# Nanobody substitutions against a Tim44 domain-containing protein

The target, from a Paraburkholderia Tim44 domain-containing protein: APSQPLGLDQAELVTSAKTMFMRLQRAWDANEQGDLFELTTPEMFAQLKRDLEGRGSQPSRTEVPQLDAEVLGVESTADETFVSVRFYGQMREDDAPTAQPFQEVWNIVRSAHTGDTWRLAGIQQLDR

The starting nanobody, numbered sequentially like the target: EVQLVESGGGLVQAGGSLRLSCVASGITHSLVRMAWYRQPPGNERDWVATIRPFGTNYADSVKGRFTVSRDNAKNTLYLQMNSLEPEDTATYYCWDRTTKIWGQGTLVTVSS

Predicted starting complex, target first:
């Protein structure tokens, strides 16, 4: 069956995930490490910080003229809820002349210990 | 100072697999702003795949068959190519968006 019980309002989850997606793109592009820290788990933040330091001082720009999201699954432990979200649509990076199709799967988490904020916990490899 | 060196190309039968490597020396740049391109004989260089901090993207002609990955410890970007077709015959290049540097290329020939 295509639908699954999620324990969460799926429309609200999709809206939150898309907002988080765009906030993370803007934070990465502008080297806003405070926002990156807020929107990621400690492990994910450490990875992004290392990658950002490797990028250098040049700002980048990410435009997403079309952004869709699909919840792939929900898993819960005693303290945390994990959600896998597939983002897809059209994306234009830096000075690219046209937008190109994209698809990314993110693992996001919410914990009672950190309030009701979603954080990026990982990025899944596709085509498996 | 940054140099990109591709390897892993060769002759392979249709339906086969190859893994290309792109070793980035001068390790001052992240591997999350890089891409693979290919140049078929007598043709222009075509985009194949891009790696981003938040994911990877692929040209329609290779989607589902090619996978980009990275190993930060080895400063190496990979292109796993499965289900190869004769149309995949090309010189494959890695490219770094930050420095605008291209590698020297590695030839992949797919025979029928």
């Amino acid at each position: 069956a295509p639908s699954q019980p999620l324990g969460l309002d799926q429309a609200e989850l999709v809206t939150s995930a898309k907002t988080m997606f765009m906030r993370l793109q803007r934070a990465w592009d502008a080297n806003e490490q405070g926002d990156l820290f807020e929107l990621t788990t400690p492990e994910m933040f450490a990875q992004l910080k290392r990658d950002l330091e490797g990028r250098g001082s040049q700002p980048s720009r990410t435009e997403v003229p079309q952004l869709d999201a699909e919840v792939l699954g929900v898993e819960s432990t005693a303290d945390e809820t994990f959600v896998s979200v597939r983002f897809y649509g059209q994306m234009r990076e830096d000075d690219a002349p046209t937008a190109q199709p994209f698809q990314e799967v993110w693992n996001i988490v919410r914990s009672a210990h950190t309030g009701d904020t979603w954080r990026l916990a990982g990025i899944q490899q596709l085509d498996r | 100072e940054v140099q990109l060196v591709e390897s892993g190309g060769g002759l392979v039968q249709a339906g086969g697999s190859l893994r290309l490597s792109c070793v980035a020396s001068g390790i001052t740049h992240s591997l999350v702003r890089m891409a693979w391109y290919r140049q078929p004989p007598g043709n222009e260089r075509d985009w194949v795949a891009t790696i981003r901090p938040f994911g990877t993207n692929y040209a329609d002609s290779v989607k589902g068959r090619f996978t980009v990955s990275r190993d930060n410890a080895k400063n190496t970007l990979y292109l796993q190519m499965n289900s190869l077709e004769p149309e995949d015959t090309a010189t494959y290049y890695c490219w770094d968006r930050t420095t605008k540097i291209w590698g020297q290329g590695t030839l992949v020939t797919v025979s029928s």

All structures and binding effects here are computed predictions, not experimental measurements.

## 1. Positions 52 and 58

The binder takes serine in place of Arg52 and isoleucine in place of Tyr58. Arg52 salt-bridges target Glu93 and Glu104 and hydrogen-bonds to Gln25; Tyr58 makes no steady contact. Compared with the starting design, this mutant shows a large loss of predicted affinity. No reliable pose emerges. Losing the salt bridges is the likelier cause, though neither substitution is isolated.

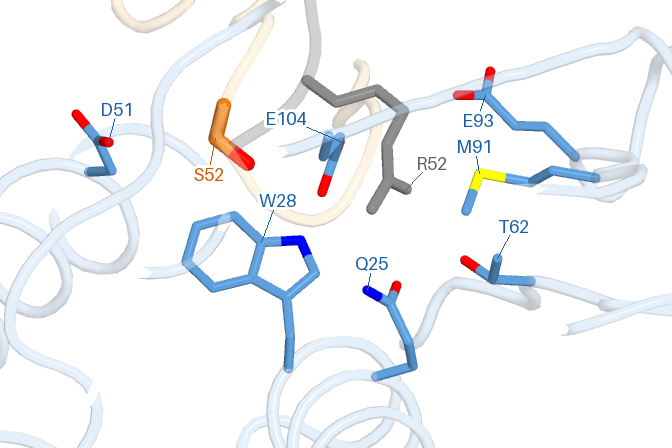
Serine in place of Arg52 near target Gln25, Glu93 and Glu104, with the old side chain gray, the new orange and target residues blue. In every panel, a dashed line is a polar contact in that particular model; only those that persist from model to model count as bonds in the text.

## 2. Positions 33 and 52

Serine in place of Arg52 now accompanies histidine in place of Arg33, which pairs with target Asp94 and lies against Arg55. All told, the mutant is predicted to bind far more weakly. Its placement is uncertain, plausibly because less positive charge faces the acidic patch.

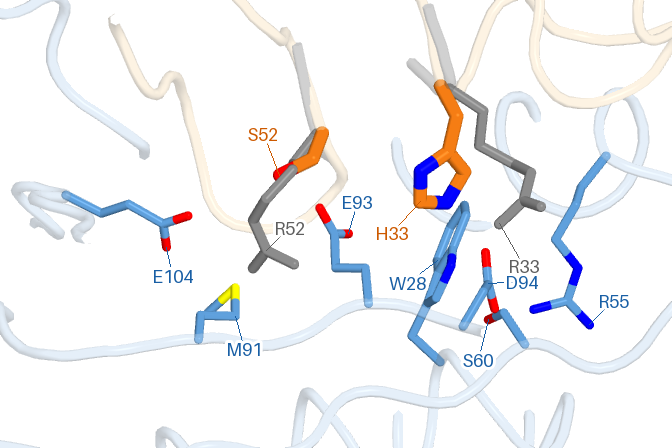
Histidine in place of Arg33 and serine in place of Arg52, overlaid on the earlier pose near target Glu93, Asp94 and Glu104.

## 3. Position 97

CDR3 receives asparagine in place of Arg97, which salt-bridges target Glu93 and Asp94. The computed consequence is greatly weakened binding. The model settles on no pose. Asparagine may suit this spot poorly, though that does not show a charge is required.

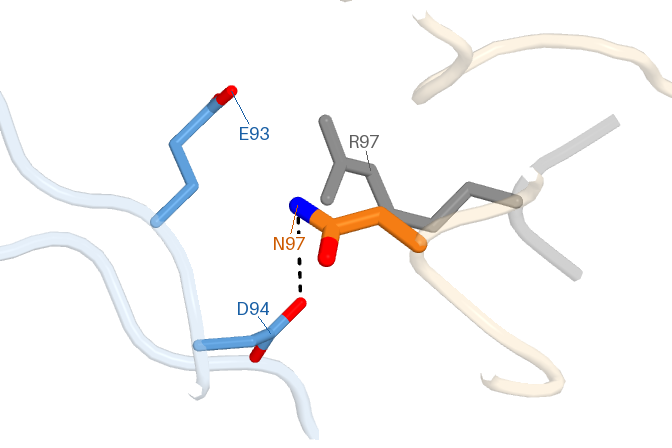
Asparagine in place of Arg97, beside target Glu93 and Asp94.

## 4. Position 55

CDR2 takes lysine in place of Gly55, which only grazes target Glu104 and Ile123. Predicted binding falls sharply against the starting design. No dependable complex forms, perhaps because there is no room for a long side chain.

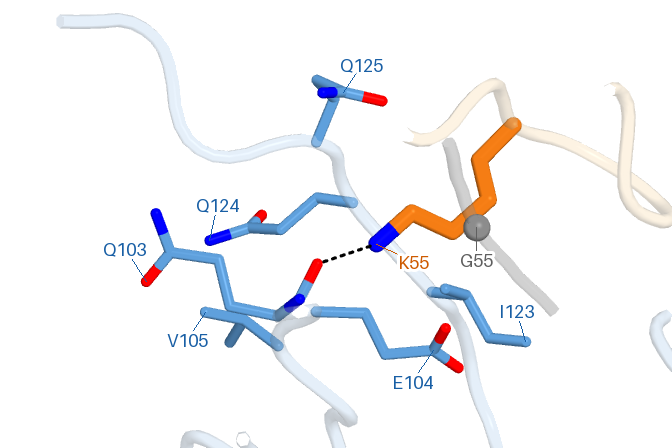
Lysine in place of Gly55, near target Glu104 and Ile123.

## 5. Position 55

Next comes arginine in place of Gly55, at the same light contact. Relative to the starting design, the binder shows a large loss of modelled affinity, again without a settled pose. Both positive residues fare badly despite nearby target Glu104, suggesting that glycine's size or backbone freedom matters.

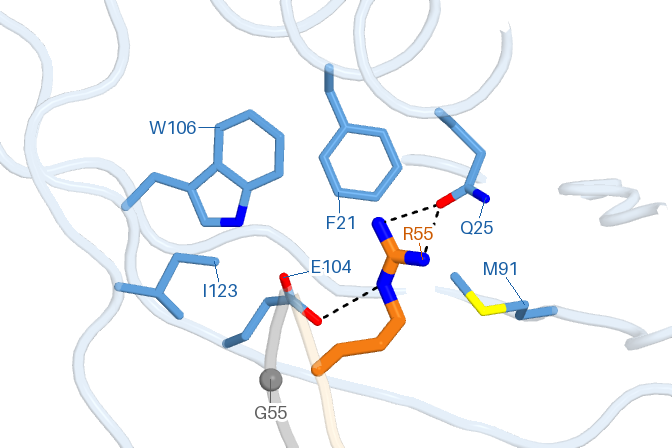
Arginine in place of Gly55, near target Glu104, Trp106 and Ile123.

## 6. Positions 33 and 52

This mutant has tyrosine in place of both Arg33 and Arg52, the partners of target Asp94, Glu93 and Glu104. Overall, it is expected to bind much more weakly. Its pose is unresolved; neutral rings probably cannot replace the charge pairing.

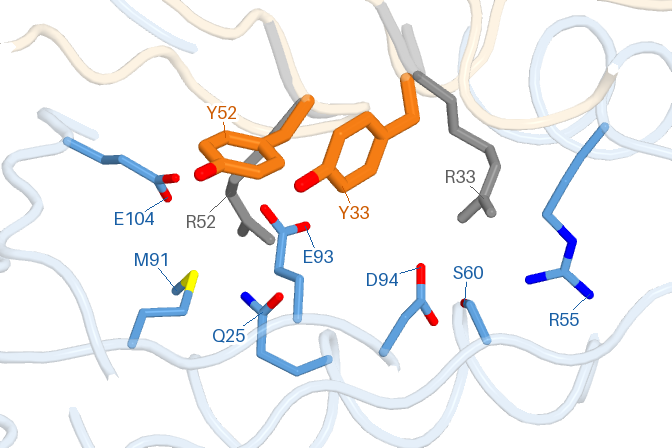
Tyrosine in place of Arg33 and Arg52, overlaid on the earlier pose near target Glu93, Asp94 and Glu104.

## 7. Position 52

The sole substitution is asparagine in place of Arg52, which packs against target Met91 and bridges Glu93 and Glu104. The predicted result is severely weakened binding, with no trustworthy pose. Every replacement here removes both reach and charge, and this one suggests that doing so is damaging by itself.

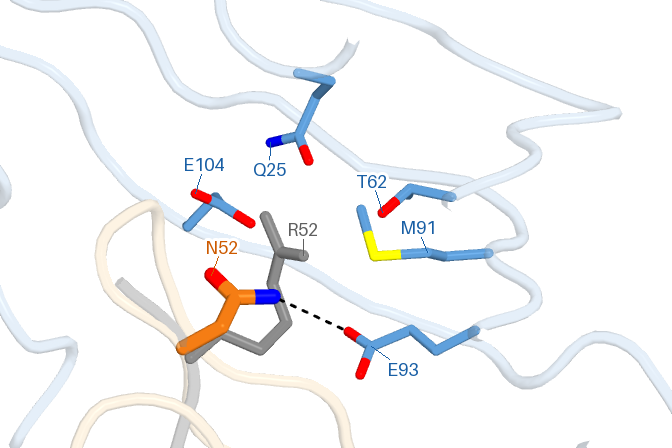
Asparagine in place of Arg52, among target Met91, Glu93 and Glu104.

## 8. Position 30

CDR1 takes phenylalanine in place of Ser30, which hydrogen-bonds to target Asp51 and touches Gly54. Computed binding drops far below the starting design's. No clear placement is found. The ring cannot donate that hydrogen bond and may crowd the site.

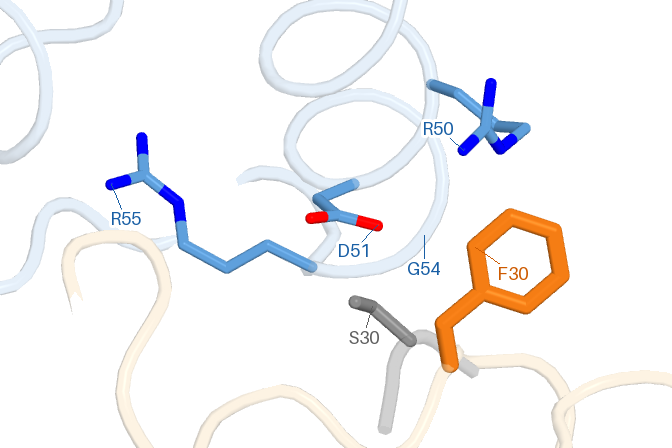
Phenylalanine in place of Ser30, near target Asp51 and Gly54.

## 9. Positions 50 and 54

CDR2 receives arginine in place of Thr50 and tyrosine in place of Phe54. Thr50 brushes target Glu93, while Phe54 sits in a largely hydrophobic pocket including Leu24, Trp28, Leu48, Trp106 and Leu120. Compared with the starting design, the binder gains predicted affinity, becoming the best design so far.

Arg50 salt-bridges target Glu93 and hydrogen-bonds to Gln100. Tyr54 keeps most of the pocket packing and adds hydrogen bonds to the Leu24 backbone and, through backbone, with Trp106. Binder Asn57 loses its bond to the target Gln103 backbone. The added polar contacts probably outweigh that loss, but neither substitution can be credited alone.

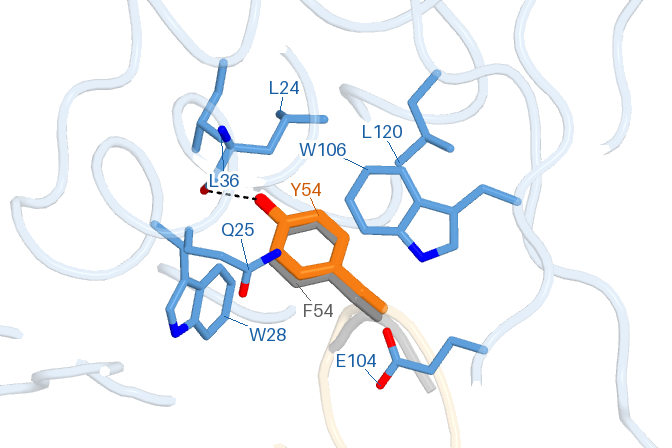
Tyrosine in place of Phe54, among target Leu24, Trp28, Trp106 and Leu120.

## 10. Position 56

With Arg50 and Tyr54 carried forward, the binder takes serine in place of Thr56, which scarcely meets target Gln103 and Glu104. All told, this mutant is predicted to bind far more weakly, and its pose is uncertain. The contacts do not explain why.

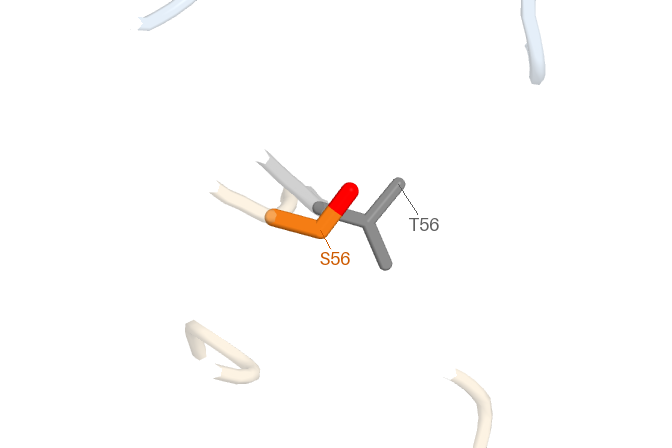
Serine in place of Thr56, with no target residue close enough to draw.

## 11. Positions 29 and 30

CDR1 takes serine in place of His29, which rests on target Gly54, and asparagine in place of Ser30, which rests on Asp51. The modelled consequence is roughly preserved binding, and neither substitution is kept. Ser29 makes only glancing contact, while Asn30 hydrogen-bonds to target Asp51 and the Arg50 backbone. Position 30 apparently accepts another small polar residue.

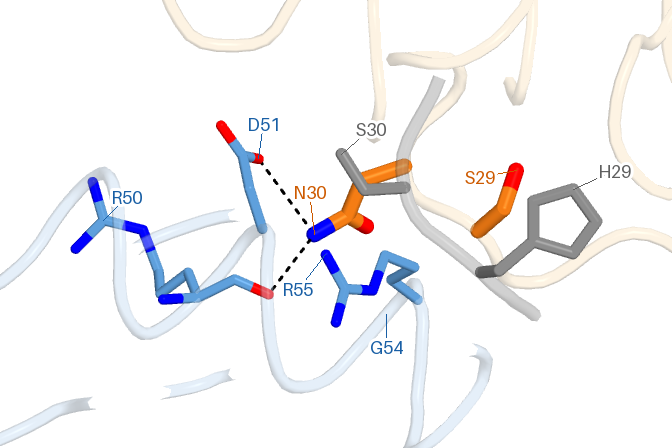
Serine in place of His29 and asparagine in place of Ser30, near target Arg50, Asp51 and Gly54.

## 12. Position 32

The binder takes histidine in place of Val32, which packs against target Trp28 and Asp51. Predicted binding is down steeply from the best design so far. No convincing pose remains; a larger, polar ring probably fits this contact badly.

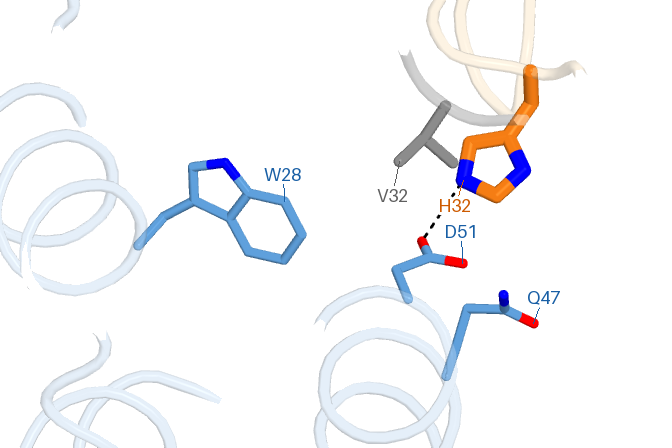
Histidine in place of Val32, beside target Trp28 and Asp51.

## 13. Positions 54 and 97

This mutant has leucine in place of both Tyr54, in the target's pocket, and Arg97, paired with target Glu93 and Asp94. Against the best design so far, it shows a large loss of computed affinity and no firm placement. Poorer pocket filling or a nonpolar group beside acids could be responsible.

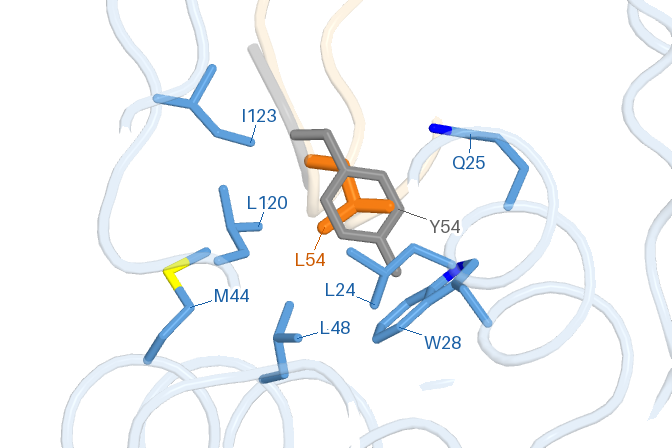
Leucine in place of Tyr54, among target Leu24, Trp28, Leu48 and Leu120.

## 14. Position 97

The substitution is lysine in place of Arg97, the partner of target Glu93 and Asp94. Overall, the mutant is expected to bind much more weakly. It finds no reliable pose, so positive charge alone seems insufficient here.

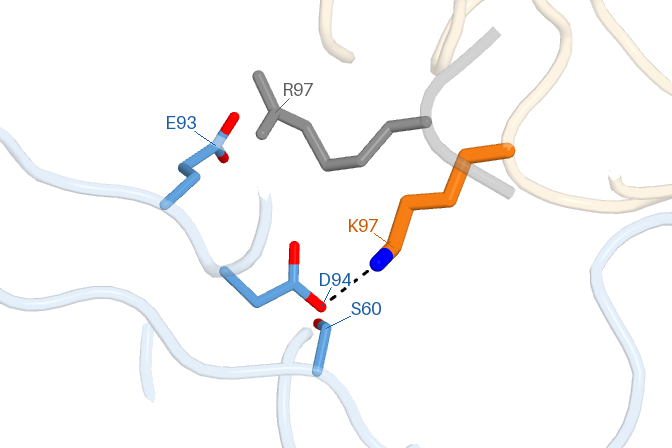
Lysine in place of Arg97, near target Glu93 and Asp94.

## 15. Position 50

The binder takes leucine in place of Arg50, which bonds to target Glu93 and Gln100. The predicted effect is greatly weakened binding, without a settled pose. Leucine can make neither polar contact, suggesting that Arg50 supports the interface.

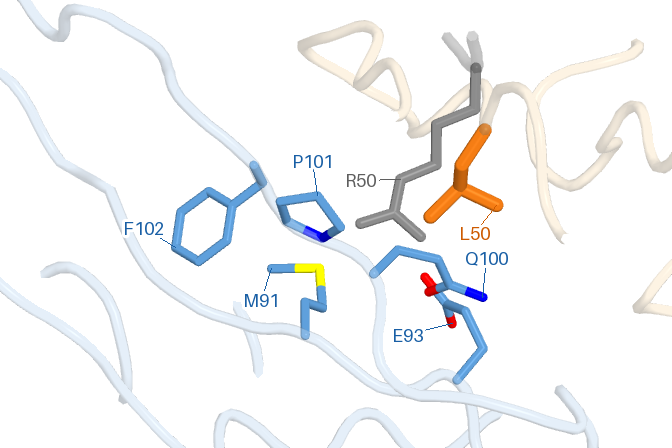
Leucine in place of Arg50, near target Met91, Glu93 and Gln100.

## 16. Position 97

CDR3 receives serine in place of Arg97, which packs against and salt-bridges target Glu93 and Asp94. Predicted binding goes up, making this the best design so far.

Ser97 hydrogen-bonds to and packs against target Asp94. Binder Arg33 leaves target Arg55, gaining a salt bridge to Asp29, packing on Ser60 and a hydrogen bond to the Arg61 backbone. Binder Arg50 trades its earlier bonds for hydrogen bonds to the target backbone at Met91, Gln100 and Pro101. Serine's small size may permit this rearrangement while its hydroxyl holds Asp94, a balance that asparagine and lysine may miss.

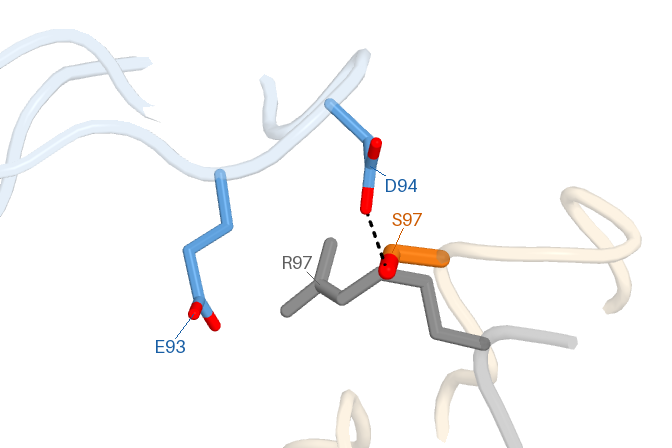
Serine in place of Arg97, beside target Glu93 and Asp94.

## 17. Positions 50 and 97

The new best design takes threonine in place of Arg50 and arginine in place of Ser97, which contact the target backbone and Asp94, respectively. In comparison, the mutant shows a large loss of predicted affinity, and its pose is unresolved. Only Tyr54 now differs from the start, so tyrosine alone seems unable to sustain the gains.

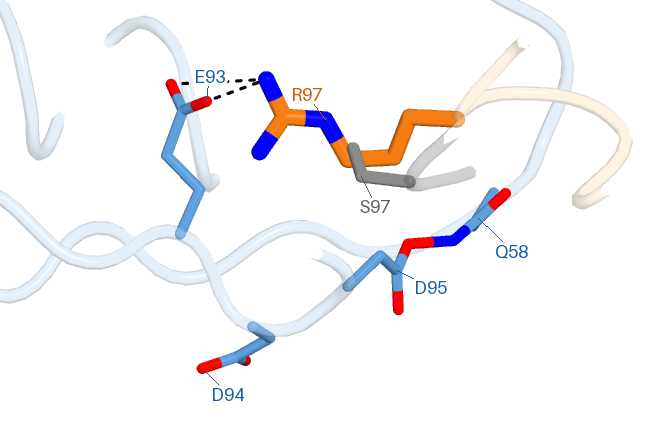
Arginine in place of Ser97, near target Glu93, Asp94 and Asp95.

## 18. Position 57

CDR2 takes serine in place of Asn57, which packs against target Phe102 and hydrogen-bonds to Glu104. All told, modelled binding is far weaker. No dependable pose appears; serine may be too short to maintain these contacts.

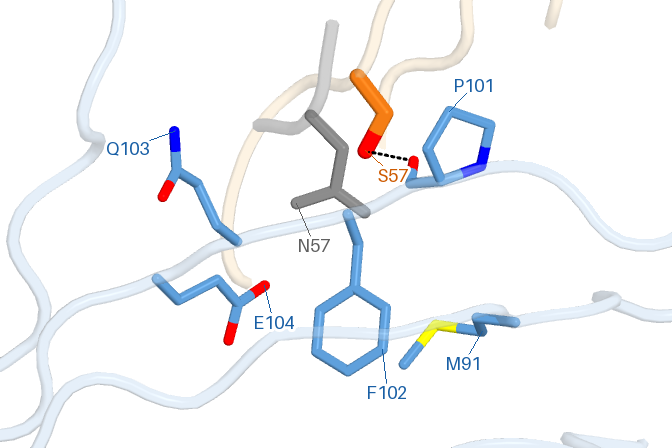
Serine in place of Asn57, near target Phe102 and Glu104.

## 19. Position 53

The binder takes threonine in place of Pro53, which packs against target Trp28. The predicted consequence is strengthened binding, and the substitution is kept. Thr53 retains Trp28, adds packing against target Leu48 and Asp51, and hydrogen-bonds to Asp51. Binder Tyr54 loses contact with target Leu24 and Gln25. Threonine's methyl and hydroxyl probably suit this boundary between hydrophobic and acidic residues.

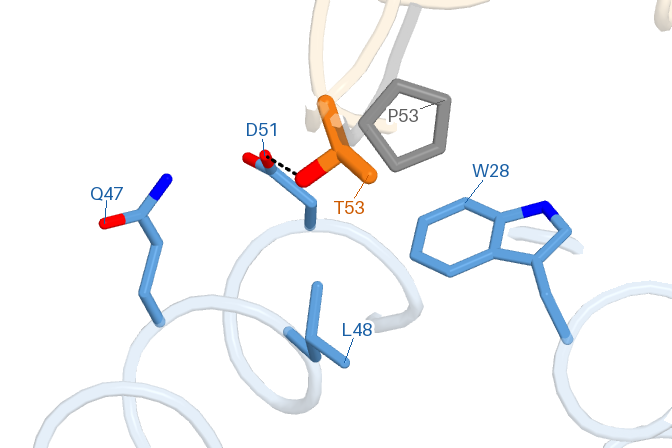
Threonine in place of Pro53, among target Trp28, Leu48 and Asp51.

## What the predictions favor

The best design overall carries Arg50, Thr53, Tyr54 and Ser97, and is predicted to bind far better than the start, with a confidently modelled interface: EVQLVESGGGLVQAGGSLRLSCVASGITHSLVRMAWYRQPPGNERDWVARIRTYGTNYADSVKGRFTVSRDNAKNTLYLQMNSLEPEDTATYYCWDSTTKIWGQGTLVTVSS

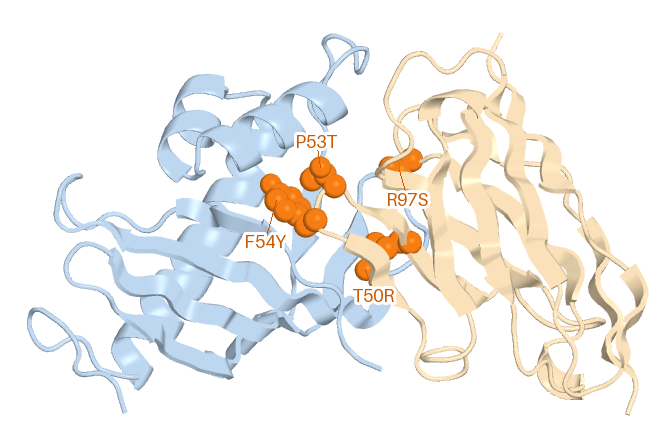
The final complex, with the target pale blue, the binder pale orange and side chains differing from the start as orange spheres.

The predictions favor an aromatic residue at binder position 54, in the target pocket of Leu48, Trp106, Leu120 and Ile123. Beside it, compact Val32 and Thr53 cover target Trp28, while Thr53 and a small polar residue at 30 hydrogen-bond to target Asp51.

Binder arginines carry much of the polar interface: Arg52 pairs with target Glu93 and Glu104, Arg33 with Asp29, Glu93 and Asp94, and Arg50 bonds to the backbone. Arg33, however, is never changed alone. More charge is not always favored, since serine does best at binder position 97.

In the binder, the predictions argue against replacing Arg50 or Arg52, placing rings at 30 or 32, putting long side chains at Gly55, using lysine or asparagine at 97, and trimming Thr56 or Asn57 to serine.